# Mutating an antibody Fv against an Ancylobacter DUF1488 protein

The surface this antibody covers on the Ancylobacter DUF1488 domain-containing protein centres on two helical stretches and the loop between them, with acidic and basic side chains close together.

Target sequence: MTLHHSAKPPEDINDRKAIRFFFRGDEDIVECLVGWDALERLENSPLDSRADRMARFEQHRLLIEAAALRKMEKASTDERPLTLDAQDVLEGPVA

Starting Fv: VH: QVQLVQSGAEVKKPGSSVKVSCKASGGTLSGIAIHWVRQAPGQGLEWIGRIEGDDGETNYNQKFKGRATITADKSTSTAYMELSSLRSEDTAVYYCARLSRSRRSSSYYWGQGTLVTVSS VL: QIQLTQSPSSLSASVGDRVTITCSASSSIYTVYWYQQKPGKAPKAWIYYTSNLESGVPSRFSGSGSGTDYTLTISSLQPEDFATYYCQQARDGTLTFGGGTKVEIK

In silico complex, binder last:
């Protein structure tokens, strides 16, 4: 697994209700969105402010990037940005 | 402890606007969001919208889009809610609220409320 | 948009009774907050994260639930518990409230 933090920092995007982040995949940098709902589901608790959402994202970043990798490997399309919802982050390494 | 202190009661005529203030006394708007909620006499609580203290971005209950405008002044640690085109059914107590986190609690705390009366 | 339905809308009970208030969500949520409101006062934080009592809340109060179904229970109702109780959820920064349950003491 070749997960690296991108040089471009994560950004909380209000009108998408998601955090945009980039990670380095096998051969390219992948633009991703993780939904606010996904962040809340990671700890089964609501988030209120941008500061709260960014903090939970950073706390779980490696897990979120692993979920992005799993979804990218399973997808039949090269959707970009790659969007992660609550189901994506909860389907951990079980399979 | 950060307290939310709201402006005083107002009496308005139908068709006018009202602007209610909410000061975060003893604190800052940085890192928090301010919510606005109203309660008509004898009725329940109704969410109007929210604003991010850091950058002023907002989200609204669809019912109030086009009539409610939520703003913030970071320099005075004050949020505002303006409701336009007032009708008699807008008569309510208007509250601001914020999530307050500590090692022992993660609860929403409310301002004292502002009664807005809309009458002819 | 998530709707919260509280039951009952009102109840009348005797001191010492066990009282249960329900809050049902139209779709799954993570947690609820409960508020106590006395006439003429702002809602007061009572229970956070479904089951954690705020400081000063008597131990006769408890909360439970998950998914779509949540409860607030008063194990032995006291005269000072006369109030309206509201549930709230906060998924995705959007607050929704139940319709409230007015508790009256016989």
């Amino acid at each position: 697994m070749t997960l690296h933090h991108s040089a471009k920092p994560p950004e909380d995007i209000n009108d998408r209700k998601a955090i945009r982040f980039f990670f380095r995949g096998d051969e390219d940098i992948v633009e991703c969105l993780v939904g606010w709902d996904a962040l809340e589901r990671l700890e089964n608790s609501p988030l209120d402010s941008r500061a709260d959402r960014m903090a939970r994202f950073e706390q779980h970043r490696l897990l979120i990037e692993a979920a992005a990798l799993r979804k990218m490997e399973k997808a039949s399309t090269d959707e970009r940005p790659l969007t992660l919802d609550a189901q994506d982050v909860l389907e951990g390494p079980v399979a | 402890q950060v307290q939310l202190v709201q402006s005083g009661a107002e009496v308005k005529k139908p068709g006018s606007s009202v602007k209610v203030s909410c000061k975060a006394s003893g604190g800052t708007l940085s890192g928090i969001a301010i919510h606005w909620v109203r309660q008509a006499p004898g009725q329940g609580l109704e969410w109007i919208g929210r604003i991010e203290g850091d950058d002023g971005e907002t989200n609204y209950n669809q019912k109030f889009k086009g009539r409610a405008t939520i703003t913030a002044d970071k320099s005075t640690s004050t949020a505002y809610m303006e409701l336009s085109s007032l009708r008699s059914e807008d008569t309510a107590v208007y509250y601001c609220a914020r999530l307050s986190r500590s090692r022992r609690s993660s609860s929403y705390y409310w301002g004292q409320g502002t009664l807005v009366t809309v009458s002819s | 948009q998530i709707q919260l339905t509280q039951s009952p809308s009102s109840l009348s009970a005797s001191v010492g009774d066990r009282v249960t208030i329900t809050c049902s969500a139209s779709s799954s949520i993570y947690t609820v907050y409960w508020y106590q409101q006395k006439p003429g006062k702002a809602p007061k934080a009572w229970i956070y994260y479904t089951s954690n009592l705020e400081s000063g809340v008597p131990s006769r109060f408890s909360g439970s639930g998950s998914g779509t179904d949540y409860t607030l229970t008063i194990s032995s109702l006291q005269p000072e518990d006369f109030a309206t109780y509201y549930c709230q959820q906060a998924r995705d920064g959007t607050l929704t409230f139940g319709g409230g349950t007015k508790v009256e003491i016989k």

All the structures and binding verdicts here come from computation, and none from experiment. Antibody residues are marked VH or VL, and numbering runs sequentially along each chain.

## Design 1: VH E52N

VH E52, in CDR-H2, lies against target S49 and R50, hydrogen-bonds to the latter's backbone and forms a salt bridge with target R53. With asparagine here, the Fv is predicted to bind far worse than the starting design.

No reliable pose emerges. A shorter, neutral side chain probably cannot replace glutamate against this basic patch.

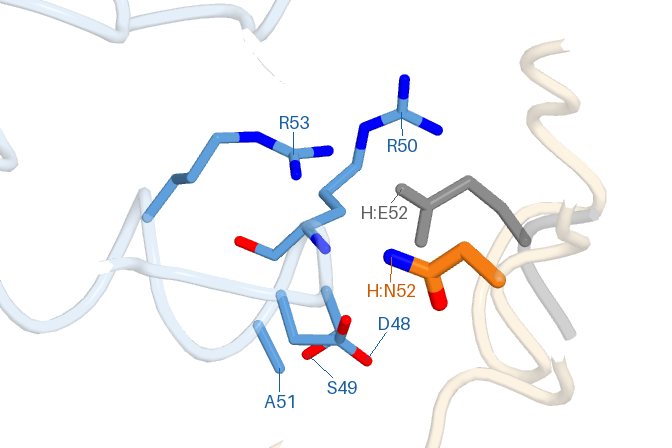
VH E52N overlaid on the earlier pose near target S49, R50 and R53, with the old side chain gray, the new one orange and target residues blue. Dashes in these pictures mark polar contacts in a single prediction; the text goes by what most predictions agree on, which may be fewer bonds.

## Design 2: VH N59D

VH N59, also in CDR-H2, only grazes target N14. Aspartate is expected to help, and this design becomes the running best.

VH D59 forms a salt bridge with target K17, while VH R50 gains a hydrogen bond to target N14 and now sits near K17. Since the side chain hardly changes size, the new charge is the likely benefit.

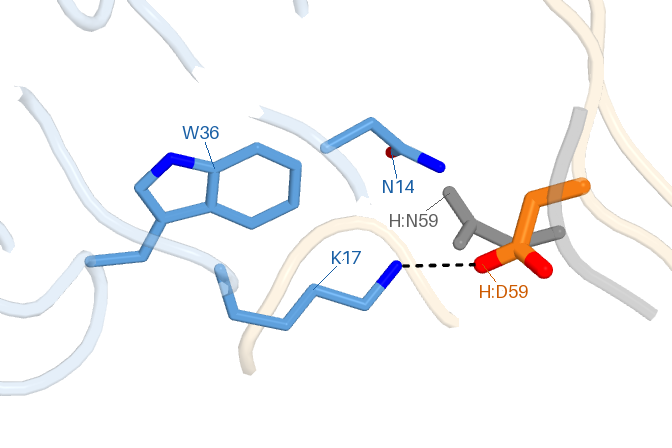
VH N59D with target N14, K17 and W36.

## Design 3: VH R50Y

In CDR-H2, VH R50 hydrogen-bonds to target N14 and sits near the like charges of target K17 and R53. The modelled interaction gets much weaker with tyrosine, so arginine stays.

Tyrosine keeps the hydrogen bond and removes the apparent repulsion, so the contacts do not explain the loss.

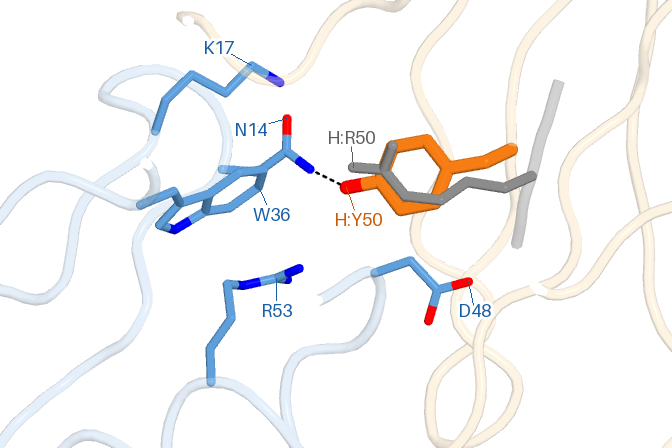
VH R50Y among target N14, K17, D48 and R53.

## Design 4: VH H35R

VH H35, in CDR-H1, hydrogen-bonds to target D48. Arginine is predicted to be harmful and is not kept.

It does form a salt bridge with D48. The longer side chain may fit poorly enough in histidine's space to outweigh that attraction.

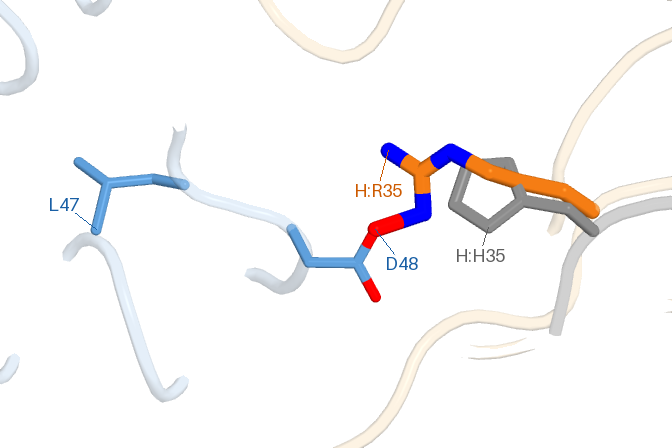
VH H35R beside target L47 and D48.

## Design 5: VL Y30N and VL R91W

VL Y30, in CDR-L1, rests on target D37, E40 and R41, hydrogen-bonding to E40 and the D37 backbone. VL R91, in CDR-L3, has a salt bridge to target D37. The double mutant is expected to be a stronger binder, and both mutations carry forward.

VL N30 keeps the hydrogen bond to target E40 and contact with R41, while VL W91 spreads over target K17, W36 and D37. VH L99 also picks up target L47. Broad aromatic packing may be worth more than the old salt bridge, though neither mutation can be credited separately.

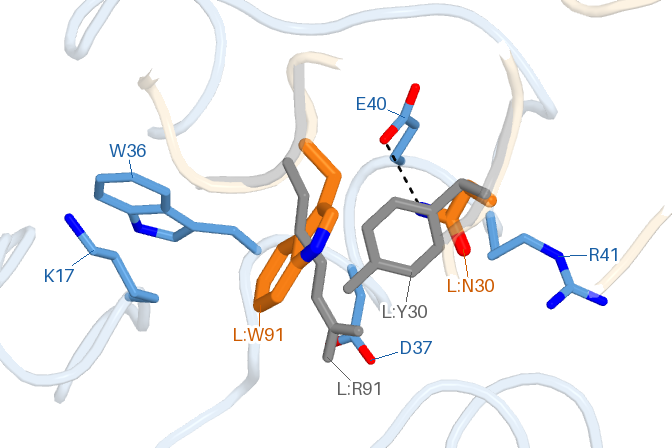
VL Y30N and VL R91W near target K17, W36, D37, E40 and R41, with the old binder overlaid on the new pose.

## Design 6: VH I32Y and VL N30Y

VH I32, in CDR-H1, just brushes target S49, and VL N30 contacts target E40 and R41. Putting tyrosine at both positions is expected to hurt badly, so the running best stands.

VH Y32 remains peripheral. VL Y30 hydrogen-bonds to target D37 and touches R41 and A86, but the E40 bond is gone and VL W91 loses target W36. The changes suggest trouble on the VL side, without ruling out a cost from VH Y32.

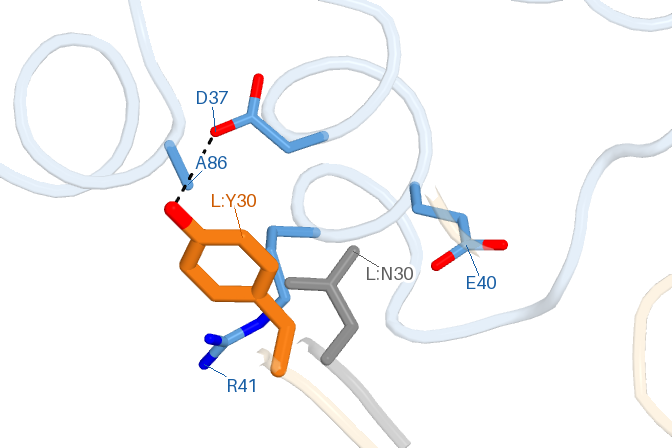
VL N30Y with target D37, E40, R41 and A86.

## Design 7: VH G31K and VH E52S

The backbone of VH G31, in CDR-H1, hydrogen-bonds to target S49, while VH E52 engages target S49, R50 and R53. This design is predicted to bind far worse and is dropped.

It cannot be placed on the target with confidence. As in design 1, losing the glutamate is a plausible cause, although the lysine may contribute.

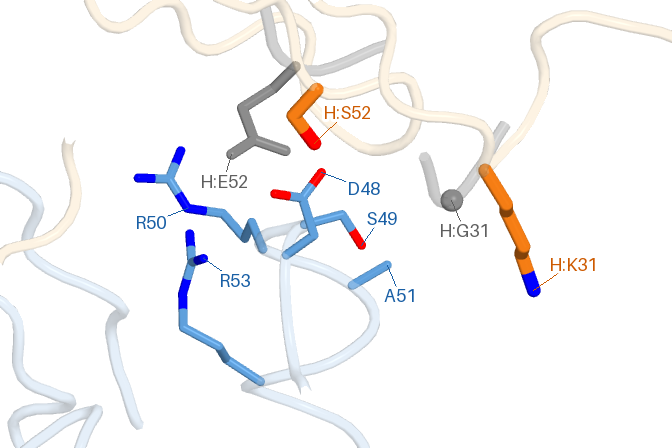
VH G31K and VH E52S overlaid on the earlier pose near target S49, R50 and R53.

## Design 8: VH R50Y and VL Y49K

VH R50 hydrogen-bonds to target N14. VL Y49, in CDR-L2, covers target E40, N44, S45 and P46 and bonds to the S45 backbone. Together the mutations are predicted to be very harmful, and neither is kept.

There is no dependable pose to inspect. VH R50Y was already costly alone, so this says little about the lysine.

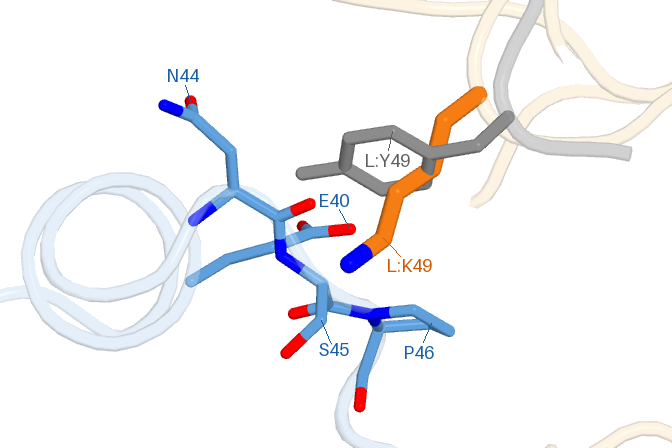
VL Y49K overlaid on the earlier pose beside target E40, N44, S45 and P46.

## Design 9: VL T31A and VL D92G

VL T31, in CDR-L1, scarcely reaches target E40. VL D92, in CDR-L3, leans on target K17 and hydrogen-bonds to it through its own backbone. With both trimmed, the modelled interaction gets stronger, giving a new running best.

VL A31 has no steady contact, and VL G92 keeps the backbone bond. A few contacts disappear elsewhere, so the contacts offer no clear explanation. Glycine might let the loop settle more comfortably, but the two effects cannot be separated.

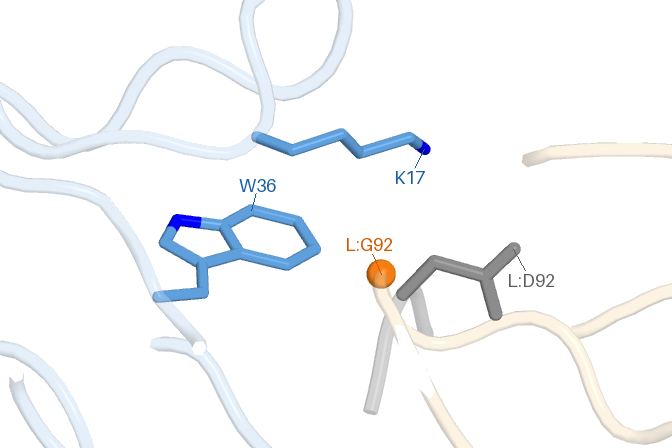
VL D92G next to target K17 and W36.

## Design 10: VL N30D

VL N30 now hydrogen-bonds to target E40 and the D37 backbone and touches R41. The aspartate version is expected to be a weaker binder, so asparagine stays.

VL D30 gains a salt bridge to target R41 but brings its charge close to target D37 and E40. Repulsion from those acids, along with the lost hydrogen bonds, probably outweighs the gain.

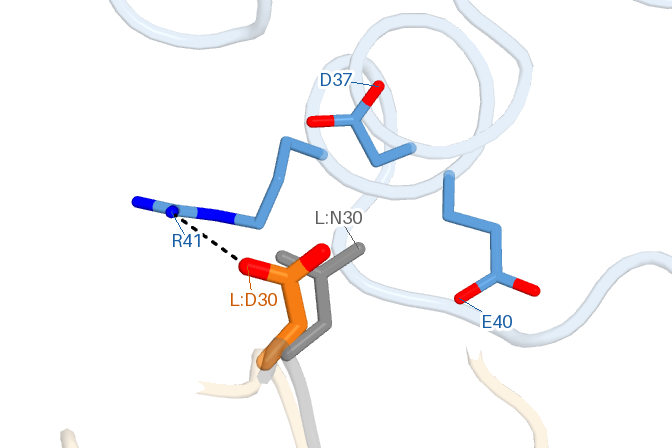
VL N30D with target D37, E40 and R41.

## Design 11: VH L99R

VH L99, in CDR-H3, sits against target P46, L47 and D48. Arginine is expected to hurt and is set aside.

It reaches target D52 for a salt bridge but gives up L47, and VH H35 loses its packing against target D48. Leucine's compact, nonpolar shape seems to suit this loop better.

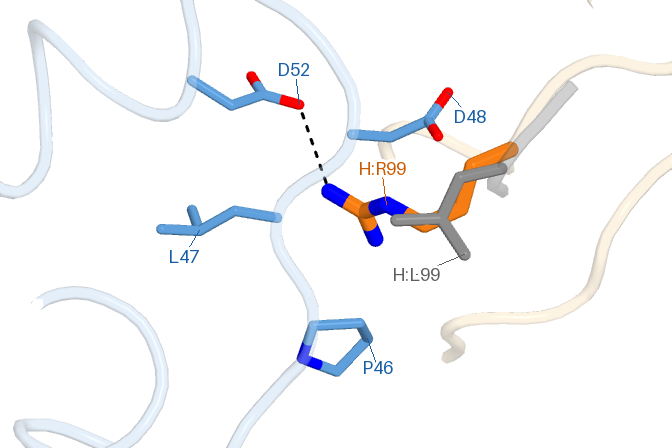
VH L99R with target P46, L47, D48 and D52.

## Design 12: VH R50K and VH D55K

VH R50 bonds to target N14, and VH D55, also in CDR-H2, forms a salt bridge with the target's own R50. With lysines at both positions the Fv is predicted to bind much worse, and the running best is unchanged.

VH K50 loses the hydrogen bond and lies near target R53, while VH K55 faces target R50. VH A33 and E52 lose packing too. The charge reversal is a likely culprit, though the other mutation may share the blame.

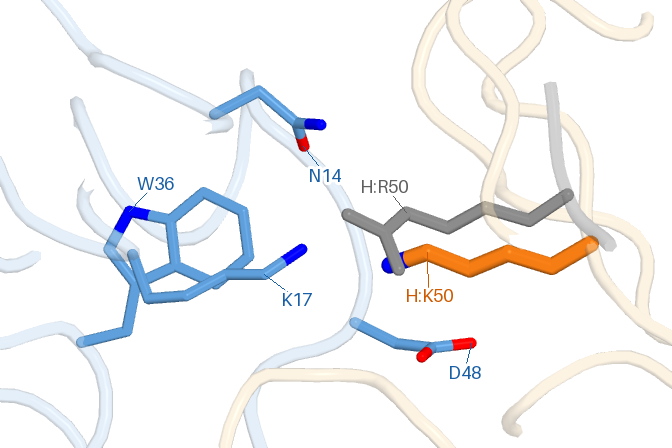
VH R50K near target N14, K17, W36 and D48.

## Design 13: VH A33L and VH D59T

VH A33, in CDR-H1, is tucked against target D48 and S49, while VH D59 touches target N14 and pairs with K17. This combination is expected to be a far weaker binder and is discarded.

Its pose is too uncertain to read. Threonine cannot make the salt bridge and leucine may crowd the target loop, so either could be responsible.

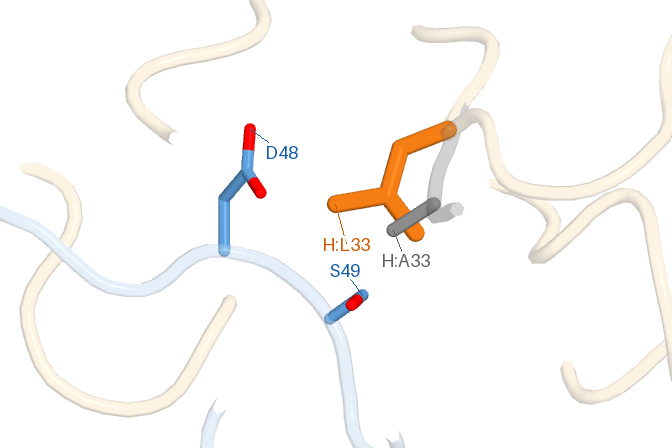
VH A33L beside target D48 and S49.

## Design 14: VH A33Q and VL Y49F

VH A33 contacts target D48 and S49. VL Y49 now hydrogen-bonds to target E40 and lies along N44, S45 and P46. The modelled interaction gets much weaker with this pair, which is not carried forward.

The pose shifts, VH Q33 touches only target D48, and VH H35 loses its hold on that residue. VL F49 still packs but lacks the hydroxyl for the E40 bond. Crowding at VH 33 would fit both this design and the previous one, although neither isolates it.

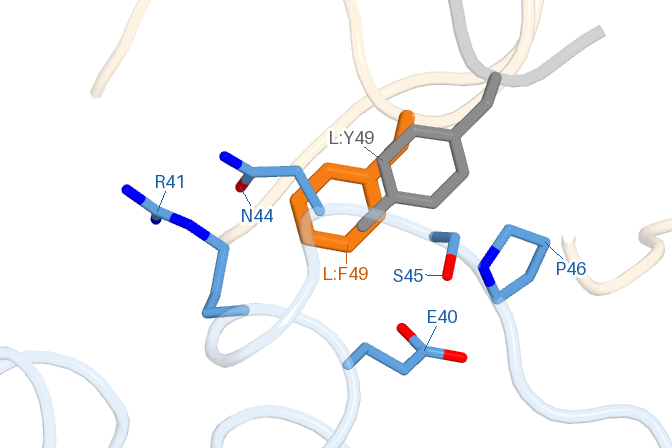
VL Y49F with target E40, N44, S45 and P46.

## Design 15: VH I32L

VH I32 makes only glancing contact with target S49. Leucine is predicted to be harmless but no real improvement, so the running best keeps isoleucine.

The new side chain is just as marginal, which probably explains why this conservative swap matters so little.

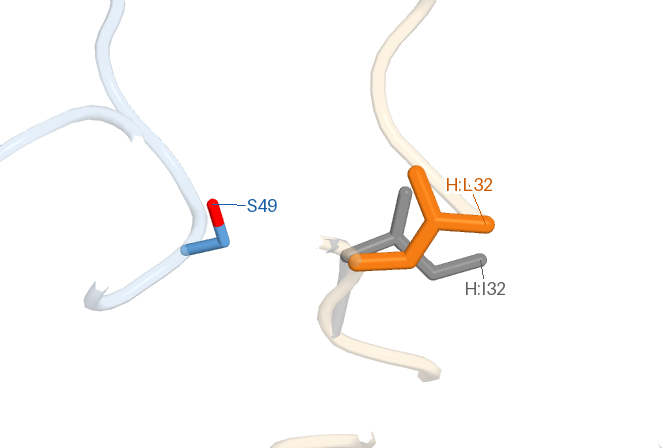
VH I32L near target S49.

## The overall best and what the target wants

Design 9 is the overall best, carrying VH N59D with VL Y30N, T31A, R91W and D92G. It is predicted to bind far better than the start, with a confidently modelled interface.

Final Fv: VH: QVQLVQSGAEVKKPGSSVKVSCKASGGTLSGIAIHWVRQAPGQGLEWIGRIEGDDGETDYNQKFKGRATITADKSTSTAYMELSSLRSEDTAVYYCARLSRSRRSSSYYWGQGTLVTVSS VL: QIQLTQSPSSLSASVGDRVTITCSASSSINAVYWYQQKPGKAPKAWIYYTSNLESGVPSRFSGSGSGTDYTLTISSLQPEDFATYYCQQAWGGTLTFGGGTKVEIK

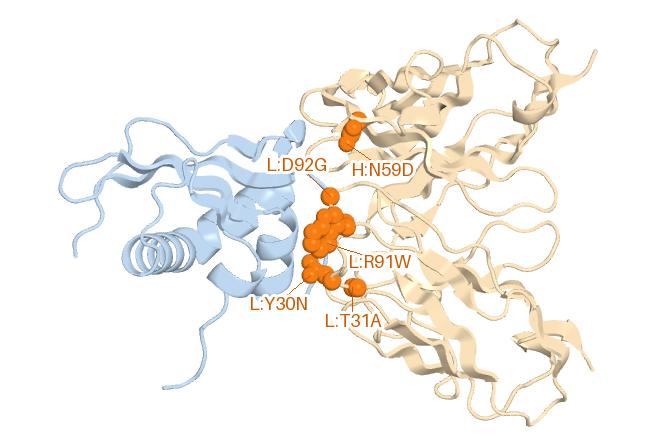
The final complex, with the target pale blue, the binder pale orange and side chains that differ from the start as orange spheres.

The predictions favor an acidic CDR-H2 facing the target's basic residues: VH E52 at target R53, VH D55 and E57 at target R50, and VH D59 at target K17. They also favor keeping arginine at VH 50, despite its positive neighbours.

Along the target loop, the preferred arrangement has VH H35 and Y108 hydrogen-bonding to target D48, VH L99 against P46 through D48, and probably a small residue at VH 33. VL Y33 and Y49 cover target P46, and VH R101 pairs with target D52. Around target D37, E40 and K17, the favored set is a neutral asparagine at VL 30, tryptophan at VL 91 and small residues at VL 31 and 92, bearing in mind that these arrived in pairs.

The models argue against removing the CDR-H2 acids, placing an acid at VL 30, or enlarging VH 33. They also discourage trading a well-fitted neutral residue for a salt bridge: at VH 35, VH 99 and VL 30 the bridge forms, yet predicted binding gets worse.